Design review of a nanobody against an Lcl C-terminal domain-containing protein

The target was an Lcl C-terminal domain-containing protein from Nitrospinota: MTEQARFVDNGNGTITDNKLQLMWKKTDSFQDTKKWQNWFRGHEYMQIVNLEKFGGFDDWRFPYEDEAFSLLELDKTNKDKYGDDIYLDAVFEPGSAGVTWTEDVKESAALVVQYEDGVKVWPSQYANLNMAVRLCRNLT

The starting nanobody, numbered sequentially rather than by an antibody scheme, was: QLQLVESGGGLVQAGGSLRLSCTASGSMFPTGWFRQGPGKEREFVAYISWDESFTYYADSVKGRFTISRDNAKNTLYLQMNSLKSEDTAVYYCAATKSLTSLVAVWGKGTRVTVSS

The two are predicted to dock like this:
């Protein structure tokens, strides 16, 4: 029997992730705002998305490390804002930052997953150049 | 020449209040408070954007602490109410050297001790 596809485009700017039992925004914070976001400003973006009840929901959040890293798929190709290749499923809107902040924090740094190469980095929470967040929520 | 000067720390009983201040010299923009408790890593406490349009708090202090700033004095404040023993820490002010700078500059810290 054919297994269910991992990602389902719900047609309203949300993507169901059947592997993680999550929902992702199709666009990241850079695509939505045309601005880079430091870690704090990423939380402002999250609060606005929730206040507006995007997709009918108000429980959007930052991903954790394993959730963000799970979006890296070496057999998939997408394009970031600069037109460079990234290892992200084509279901996500092309032109993203190609990275995401996570809720994983250490001192004054937070974890970022990069989809260009799958590298995990710990920039300052104040870093904003080329930084964005892809929000998710639990399906329940 | 360029300095962040924290003040307002001290010994206080649980349930009490303190107000921390951080005054920046030069062209620095203080925007955040962090703290380091005994045997712990430094952790985020509160953030305020330079234009004061956005504030963000760690869950452990939300509803008890209020960050604010006075741009005329280039001073950042942290009003700490309903203090708990878990709030005992050295509190550090964080600033950037310009509105677009990504580099945080740290003060030397001010000690807060909350007794039972």
């Amino acid at each position: 029997m054919t297994e269910q596809a991992r990602f389902v485009d719900n047609g309203n700017g949300t993507i169901t992730d059947n592997k993680l039992q999550l929902m992702w925004k199709k666009t990241d914070s850079f695509q939505d705002t045309k601005k880079w976001q430091n870690w704090f400003r990423g939380h402002e973006y999250m609060q606005i998305v929730n206040l507006e009840k995007f997709g009918g929901f108000d429980d959007w959040r930052f991903p954790y490390e394993d959730e963000a890293f799970s979006l890296l798929e070496l057999d998939k190709t997408n394009k970031d804002k600069y037109g460079d290749d990234i290892y992200l499923d084509a279901v996500f809107e092309p032109g993203s930052a190609g990275v995401t902040w996570t809720e994983d924090v250490k001192e004054s740094a937070a974890l970022v997953v990069q989809y260009e190469d799958g590298v995990k980095v710990w920039p300052s929470q104040y870093a904003n150049l080329n930084m964005a967040v892809r929000l998710c929520r639990n399906l329940t | 020449q360029l300095q962040l000067v924290e003040s307002g720390g001290g010994l206080v009983q649980a349930g009490g209040s303190l107000r921390l201040s951080c005054t920046a010299s030069g062209s620095m923009f203080p925007t955040g408070w962090f703290r380091q408790g005994p045997g712990k890593e430094r952790e985020f406490v509160a953030y305020i954007s330079w234009d004061e349009s956005f504030t963000y708090y760690a869950d452990s202090v939300k509803g008890r602490f209020t960050i604010s700033r006075d741009n005329a004095k280039n001073t950042l404040y942290l009003q700490m109410n309903s203090l708990k023993s878990e709030d005992t820490a050295v509190y550090y002010c964080a600033a950037t050297k310009s509105l677009t700078s990504l580099v945080a500059v740290w003060g030397k810290g001010t000690r807060v001790t909350v007794s039972s």

Every structure and binding outcome described here came from computation rather than experiment.

The first trial, Leu102→Asp in the binder, was predicted to strengthen binding. Both side chains rested against target Ala127, and binder Phe44 gained a contact with target Trp39. A small polar residue may have suited the loop around Ala127 better than leucine. This variant became the incumbent, the best design so far and the basis for the next comparison.

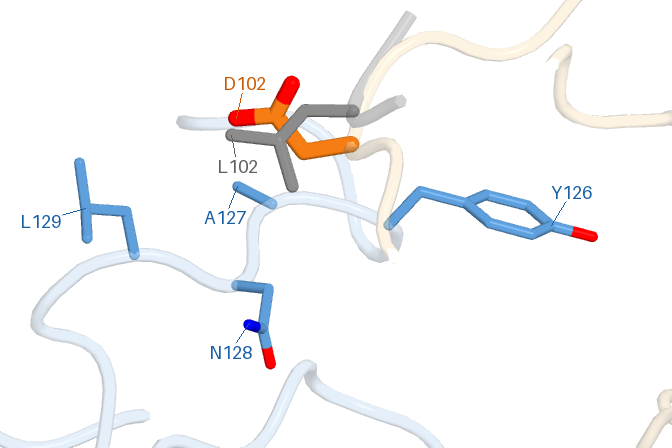
Leu102→Asp is shown near target Tyr126, Ala127, Asn128 and Leu129, with the old side chain gray, the new one orange and target residues blue. Here and below, any dashes link polar atoms that lie close in one sampled model; some don't hold up in repeat predictions, and the text doesn't count them.

Ala104→Pro was predicted to be harmless but brought no gain. Proline lay against target Tyr126 just as alanine had, and the incumbent stayed.

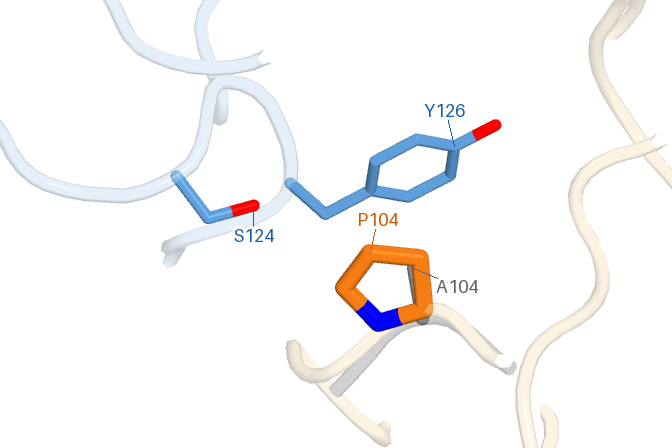
Ala104→Pro is shown beside target Ser124 and Tyr126.

Tyr47→Arg + Thr96→Ile was computed to be highly unfavorable. Binder Tyr47 had sat against target Phe40 and Tyr126, and binder Thr96 against Tyr126, but the variant could not be placed reliably. Putting a charge beside two aromatic rings was a plausible cause, although neither replacement was tested alone.

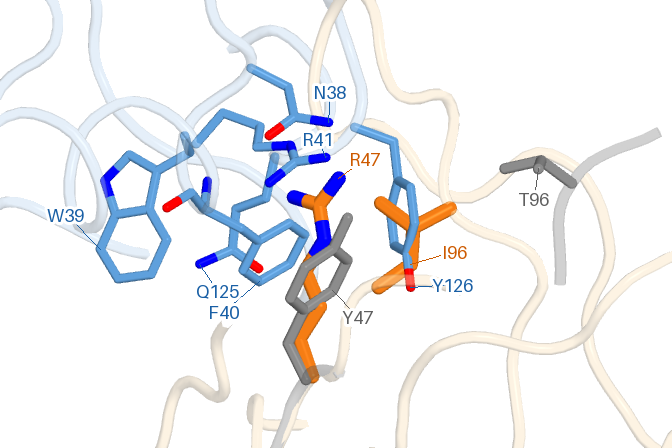
Tyr47→Arg + Thr96→Ile is laid onto the incumbent's pose near target Trp39, Phe40 and Tyr126.

With Tyr47→Phe + Ser53→Asn, the nanobody was predicted to bind far more weakly. No dependable pose emerged, even though phenylalanine kept the ring that had met target Phe40 and Tyr126. Binder Ser53 had only grazed target Arg41 and Glu44. The tyrosine hydroxyl may have mattered, or the larger asparagine may have fitted poorly.

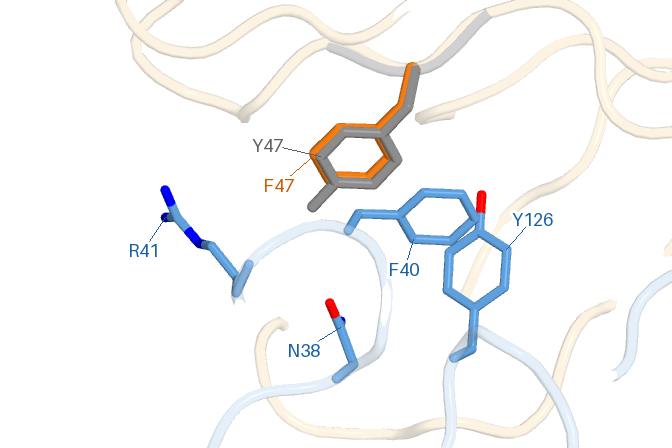
Tyr47→Phe is laid onto the incumbent's pose among target Asn38, Phe40, Arg41 and Tyr126.

Thr31→Ala was predicted to be very harmful. Threonine had hydrogen-bonded to target Tyr126, which alanine scarcely reached. A new bond from the backbone of binder Ala94 to that tyrosine did not compensate, suggesting that the threonine hydroxyl was an important anchor.

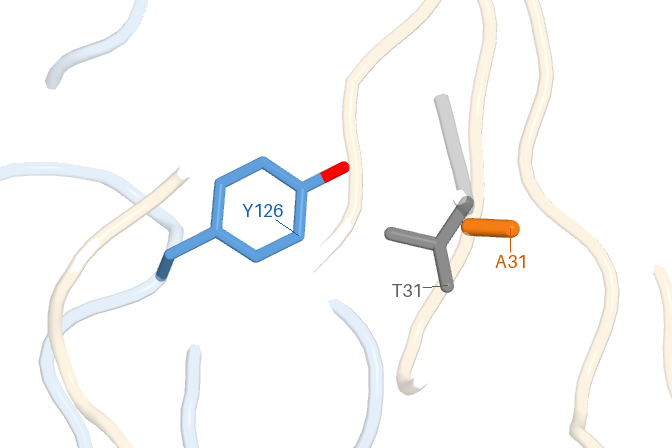
Thr31→Ala is shown next to target Tyr126.

Thr96→Leu + Val103→Glu was computed to be favorable, and both replacements were carried forward. Leucine kept the contact with target Tyr126, neither residue at binder position 103 engaged the target steadily, and binder Phe44 lost its contact with target Trp39. Leucine may have covered the tyrosine ring better, but its effect could not be separated from that of glutamate.

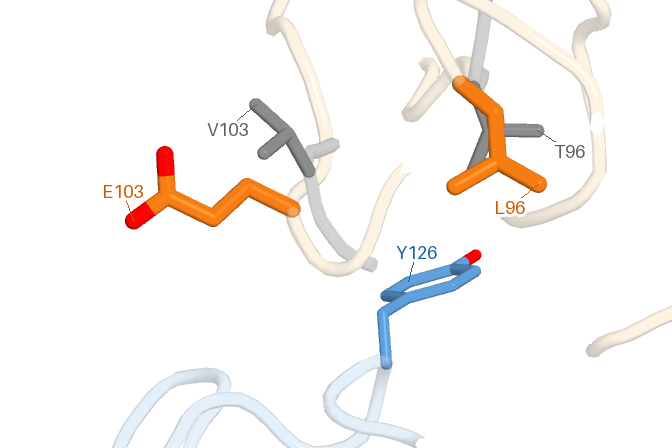
Thr96→Leu + Val103→Glu is shown with target Tyr126.

The trial of Tyr47→Ile + Ala94→Trp was computed to be strongly unfavorable. Binder Tyr47 had met target Phe40 and Tyr126, with binder Ala94 also against Tyr126, whereas the variant had no trustworthy placement. Isoleucine removed both ring and hydroxyl, and tryptophan may have crowded the space the target tyrosine occupied. Either could have been responsible.

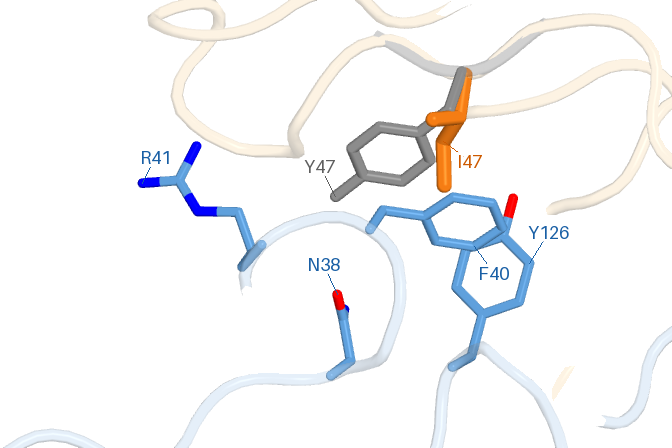
Tyr47→Ile is laid onto the incumbent's pose near target Asn38, Phe40, Arg41 and Tyr126.

Thr31→Ala + Asp102→Asn was predicted to weaken binding greatly, and left the pose uncertain. In the incumbent, binder Asp102 touched target Ala127, shared a backbone hydrogen bond with it and also bonded to the backbone of target Asn128. Removing the bond from binder Thr31 to target Tyr126 had already been costly, so this trial said little about asparagine itself.

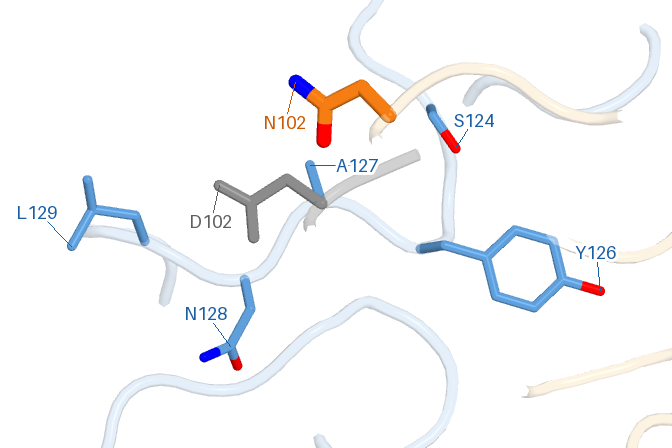
Asp102→Asn is shown near target Tyr126, Ala127, Asn128 and Leu129.

Thr31→Val + Gly32→Pro was predicted to be severely harmful. Binder Thr31 and the backbone of binder Gly32 had each hydrogen-bonded to target Tyr126, and no reliable complex was found for the variant. Valine matched threonine's shape but lacked its hydroxyl, while proline stiffened the backbone and removed its amide hydrogen, so both bonds may have been lost at once.

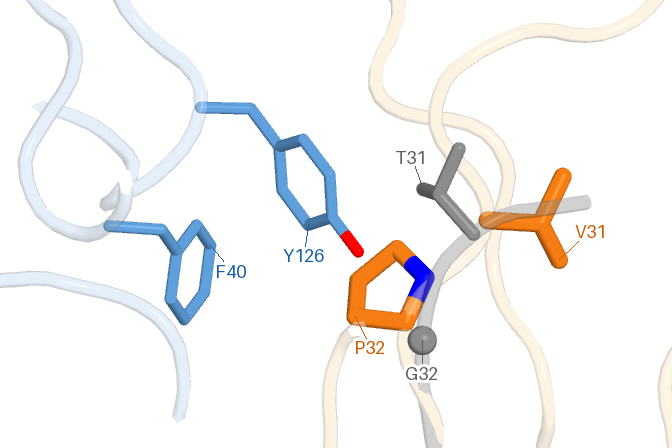
Thr31→Val + Gly32→Pro is laid onto the incumbent's pose beside target Phe40 and Tyr126.

With Leu99→Pro + Ala104→Pro, the nanobody was predicted to bind more tightly, and it became the incumbent. Binder position 99 had no lasting contact with the target before or after, position 104 stayed against target Tyr126, and binder Phe44 regained its contact with target Trp39. The prolines may have steadied the binder's loop in a suitable shape. Ala104→Pro alone had made no difference in an earlier incumbent, which pointed to Pro99 or the combination, though Pro99 was never tried separately.

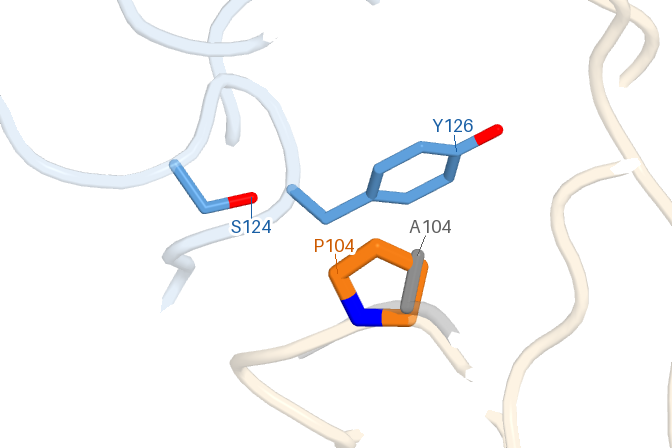
Ala104→Pro is shown with target Ser124 and Tyr126.

Phe54→Lys was computed to be very unfavorable. The binder's phenylalanine had rested on His43 and Glu44 of a target helix, and with lysine the binding position became uncertain. A positive charge might in principle have paired with Glu44, but the result suggested that a broad, flat ring served this surface better than a flexible charged chain.

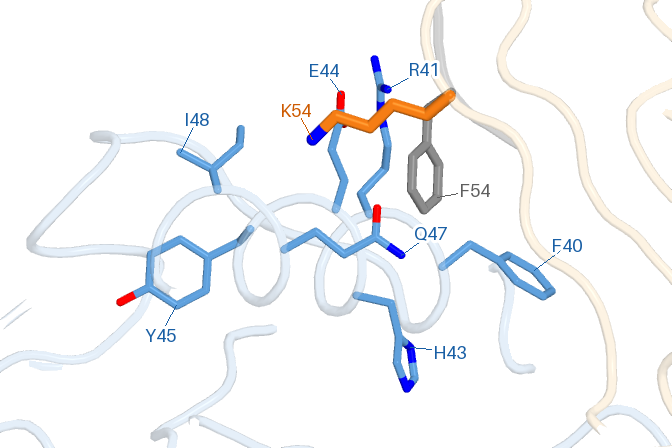
Phe54→Lys is laid onto the incumbent's pose near target Phe40, Arg41, His43, Glu44 and Gln47.

Trp50→Ser was predicted to weaken binding. Neither residue touched the target consistently, yet contacts changed elsewhere. Binder Thr31 lost its hydrogen bond to target Tyr126, binder Phe44 left target Trp39, and binder Phe54 traded target His43 for Arg41. New contacts from binder Pro30 to target Tyr126 and, through a hydrogen bond, from binder Tyr47 to target Asn38 did not make up the difference. The tryptophan may have acted indirectly, supporting the residues that did meet the target.

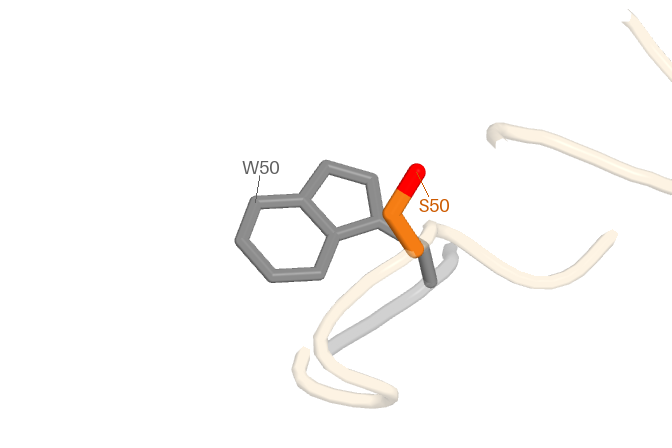
Trp50→Ser is shown with no target residue close enough to be drawn.

Together, Asp51→Gln + Tyr56→Gln were predicted to be very harmful. Binder Tyr56 had lain against target Trp39 and His43 and hydrogen-bonded to the histidine, while glutamine kept only the Trp39 contact. Binder position 51 lost its faint contact with target Arg41. The nanobody also shifted, bringing its Phe34, Glu43 and Phe44 against target Phe40, Glu107 and Gln125 respectively and moving its Glu41 away from the like-charged target Glu107. Target Tyr126 meanwhile lost its bond with binder Thr31 and its contact with binder Tyr47. Removal of Tyr56 seemed the likelier cause, but the trial did not isolate it.

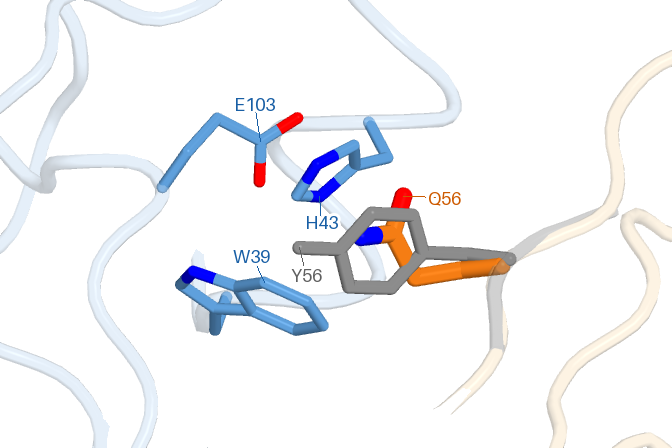
Tyr56→Gln is shown near target Trp39, His43 and Glu103, with the old binder laid onto the new pose.

The variant carrying Thr31→Gly + Asp51→Ser was predicted to bind much more weakly. Glycine only brushed target Tyr126, without threonine's hydrogen bond, and serine gave up the marginal contact with target Arg41. Binder Phe44 parted from target Trp39, and target His43 lost its contact with binder Phe54 and its bond with binder Tyr56, although binder Tyr47 gained a bond to target Asn38. The outcome agreed with a need for the hydroxyl at position 31, but serine may also have contributed.

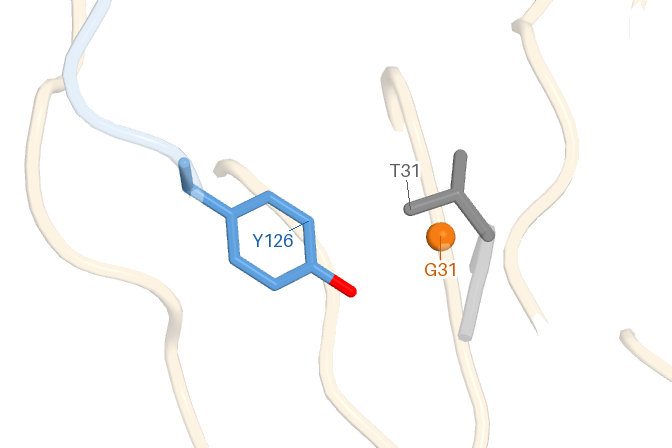
Thr31→Gly is shown beside target Tyr126.

Tyr56→His + Leu96→Trp was computed to be highly unfavorable. Binder Tyr56 had engaged target Trp39 and His43, and binder Leu96 target Tyr126, but the variant's pose was too doubtful for its contacts to be read. Histidine may have been too short to reproduce the tyrosine's hydrogen bond, or tryptophan too bulky beside Tyr126. The incumbent was retained.

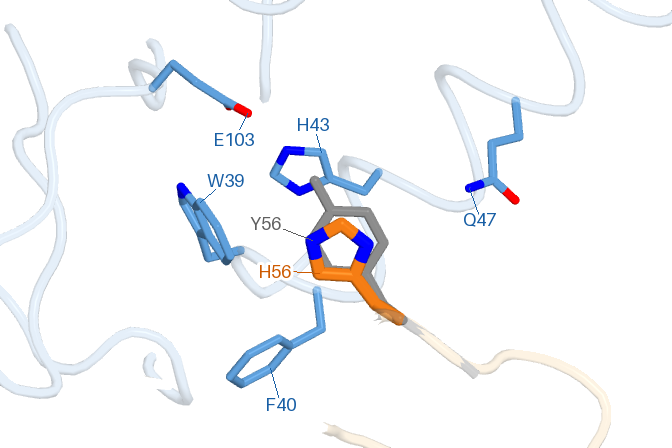
Tyr56→His is laid onto the incumbent's pose among target Trp39, Phe40, His43, Gln47 and Glu103.

The best design overall carried Thr96→Leu + Leu99→Pro + Leu102→Asp + Val103→Glu + Ala104→Pro. It was predicted to bind far more tightly than the starting nanobody, with a confidently modelled interface, and its sequence was: QLQLVESGGGLVQAGGSLRLSCTASGSMFPTGWFRQGPGKEREFVAYISWDESFTYYADSVKGRFTISRDNAKNTLYLQMNSLKSEDTAVYYCAALKSPTSDEPVWGKGTRVTVSS

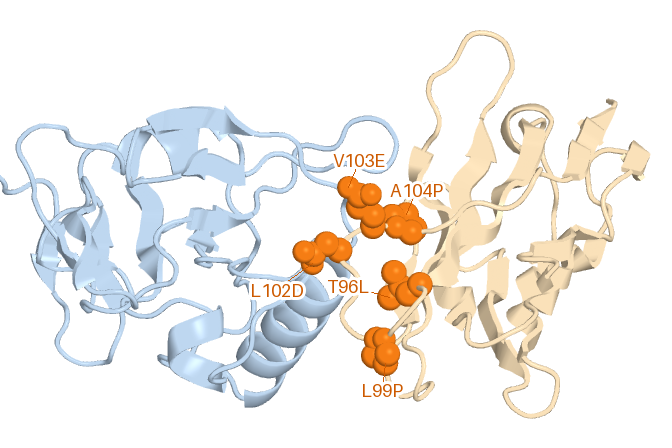
The whole final complex is shown with the target pale blue, the binder pale orange and the side chains that differ from the start as orange spheres.

The predictions favored a binder that surrounded target Tyr126. Binder Thr31 supplied a hydrogen bond, Phe34 and Tyr47 supplied aromatic rings, and Ala94, Leu96 and Pro104 added small or medium nonpolar side chains. Along the target helix, they favored aromatic residues: binder Phe44 against target Trp39 and Phe40, Tyr47 against Phe40, Phe54 against His43 and Glu44, and Tyr56 against Trp39 and His43. At binder position 102 they preferred aspartate to leucine, and in the final model it bonded to the backbone of target Asn128 and Leu129.

Every predicted gain came from binder positions 96 to 104, though only Asp102 earned its place alone. The predictions argued against removing the hydroxyl of binder Thr31, putting lysine at position 54 or shrinking Trp50 to serine, despite that tryptophan's lack of steady target contact. Less certainly, because the evidence came from paired replacements, they also discouraged replacing binder Tyr47 or Tyr56, placing proline at position 32, or putting tryptophan at position 94 or 96.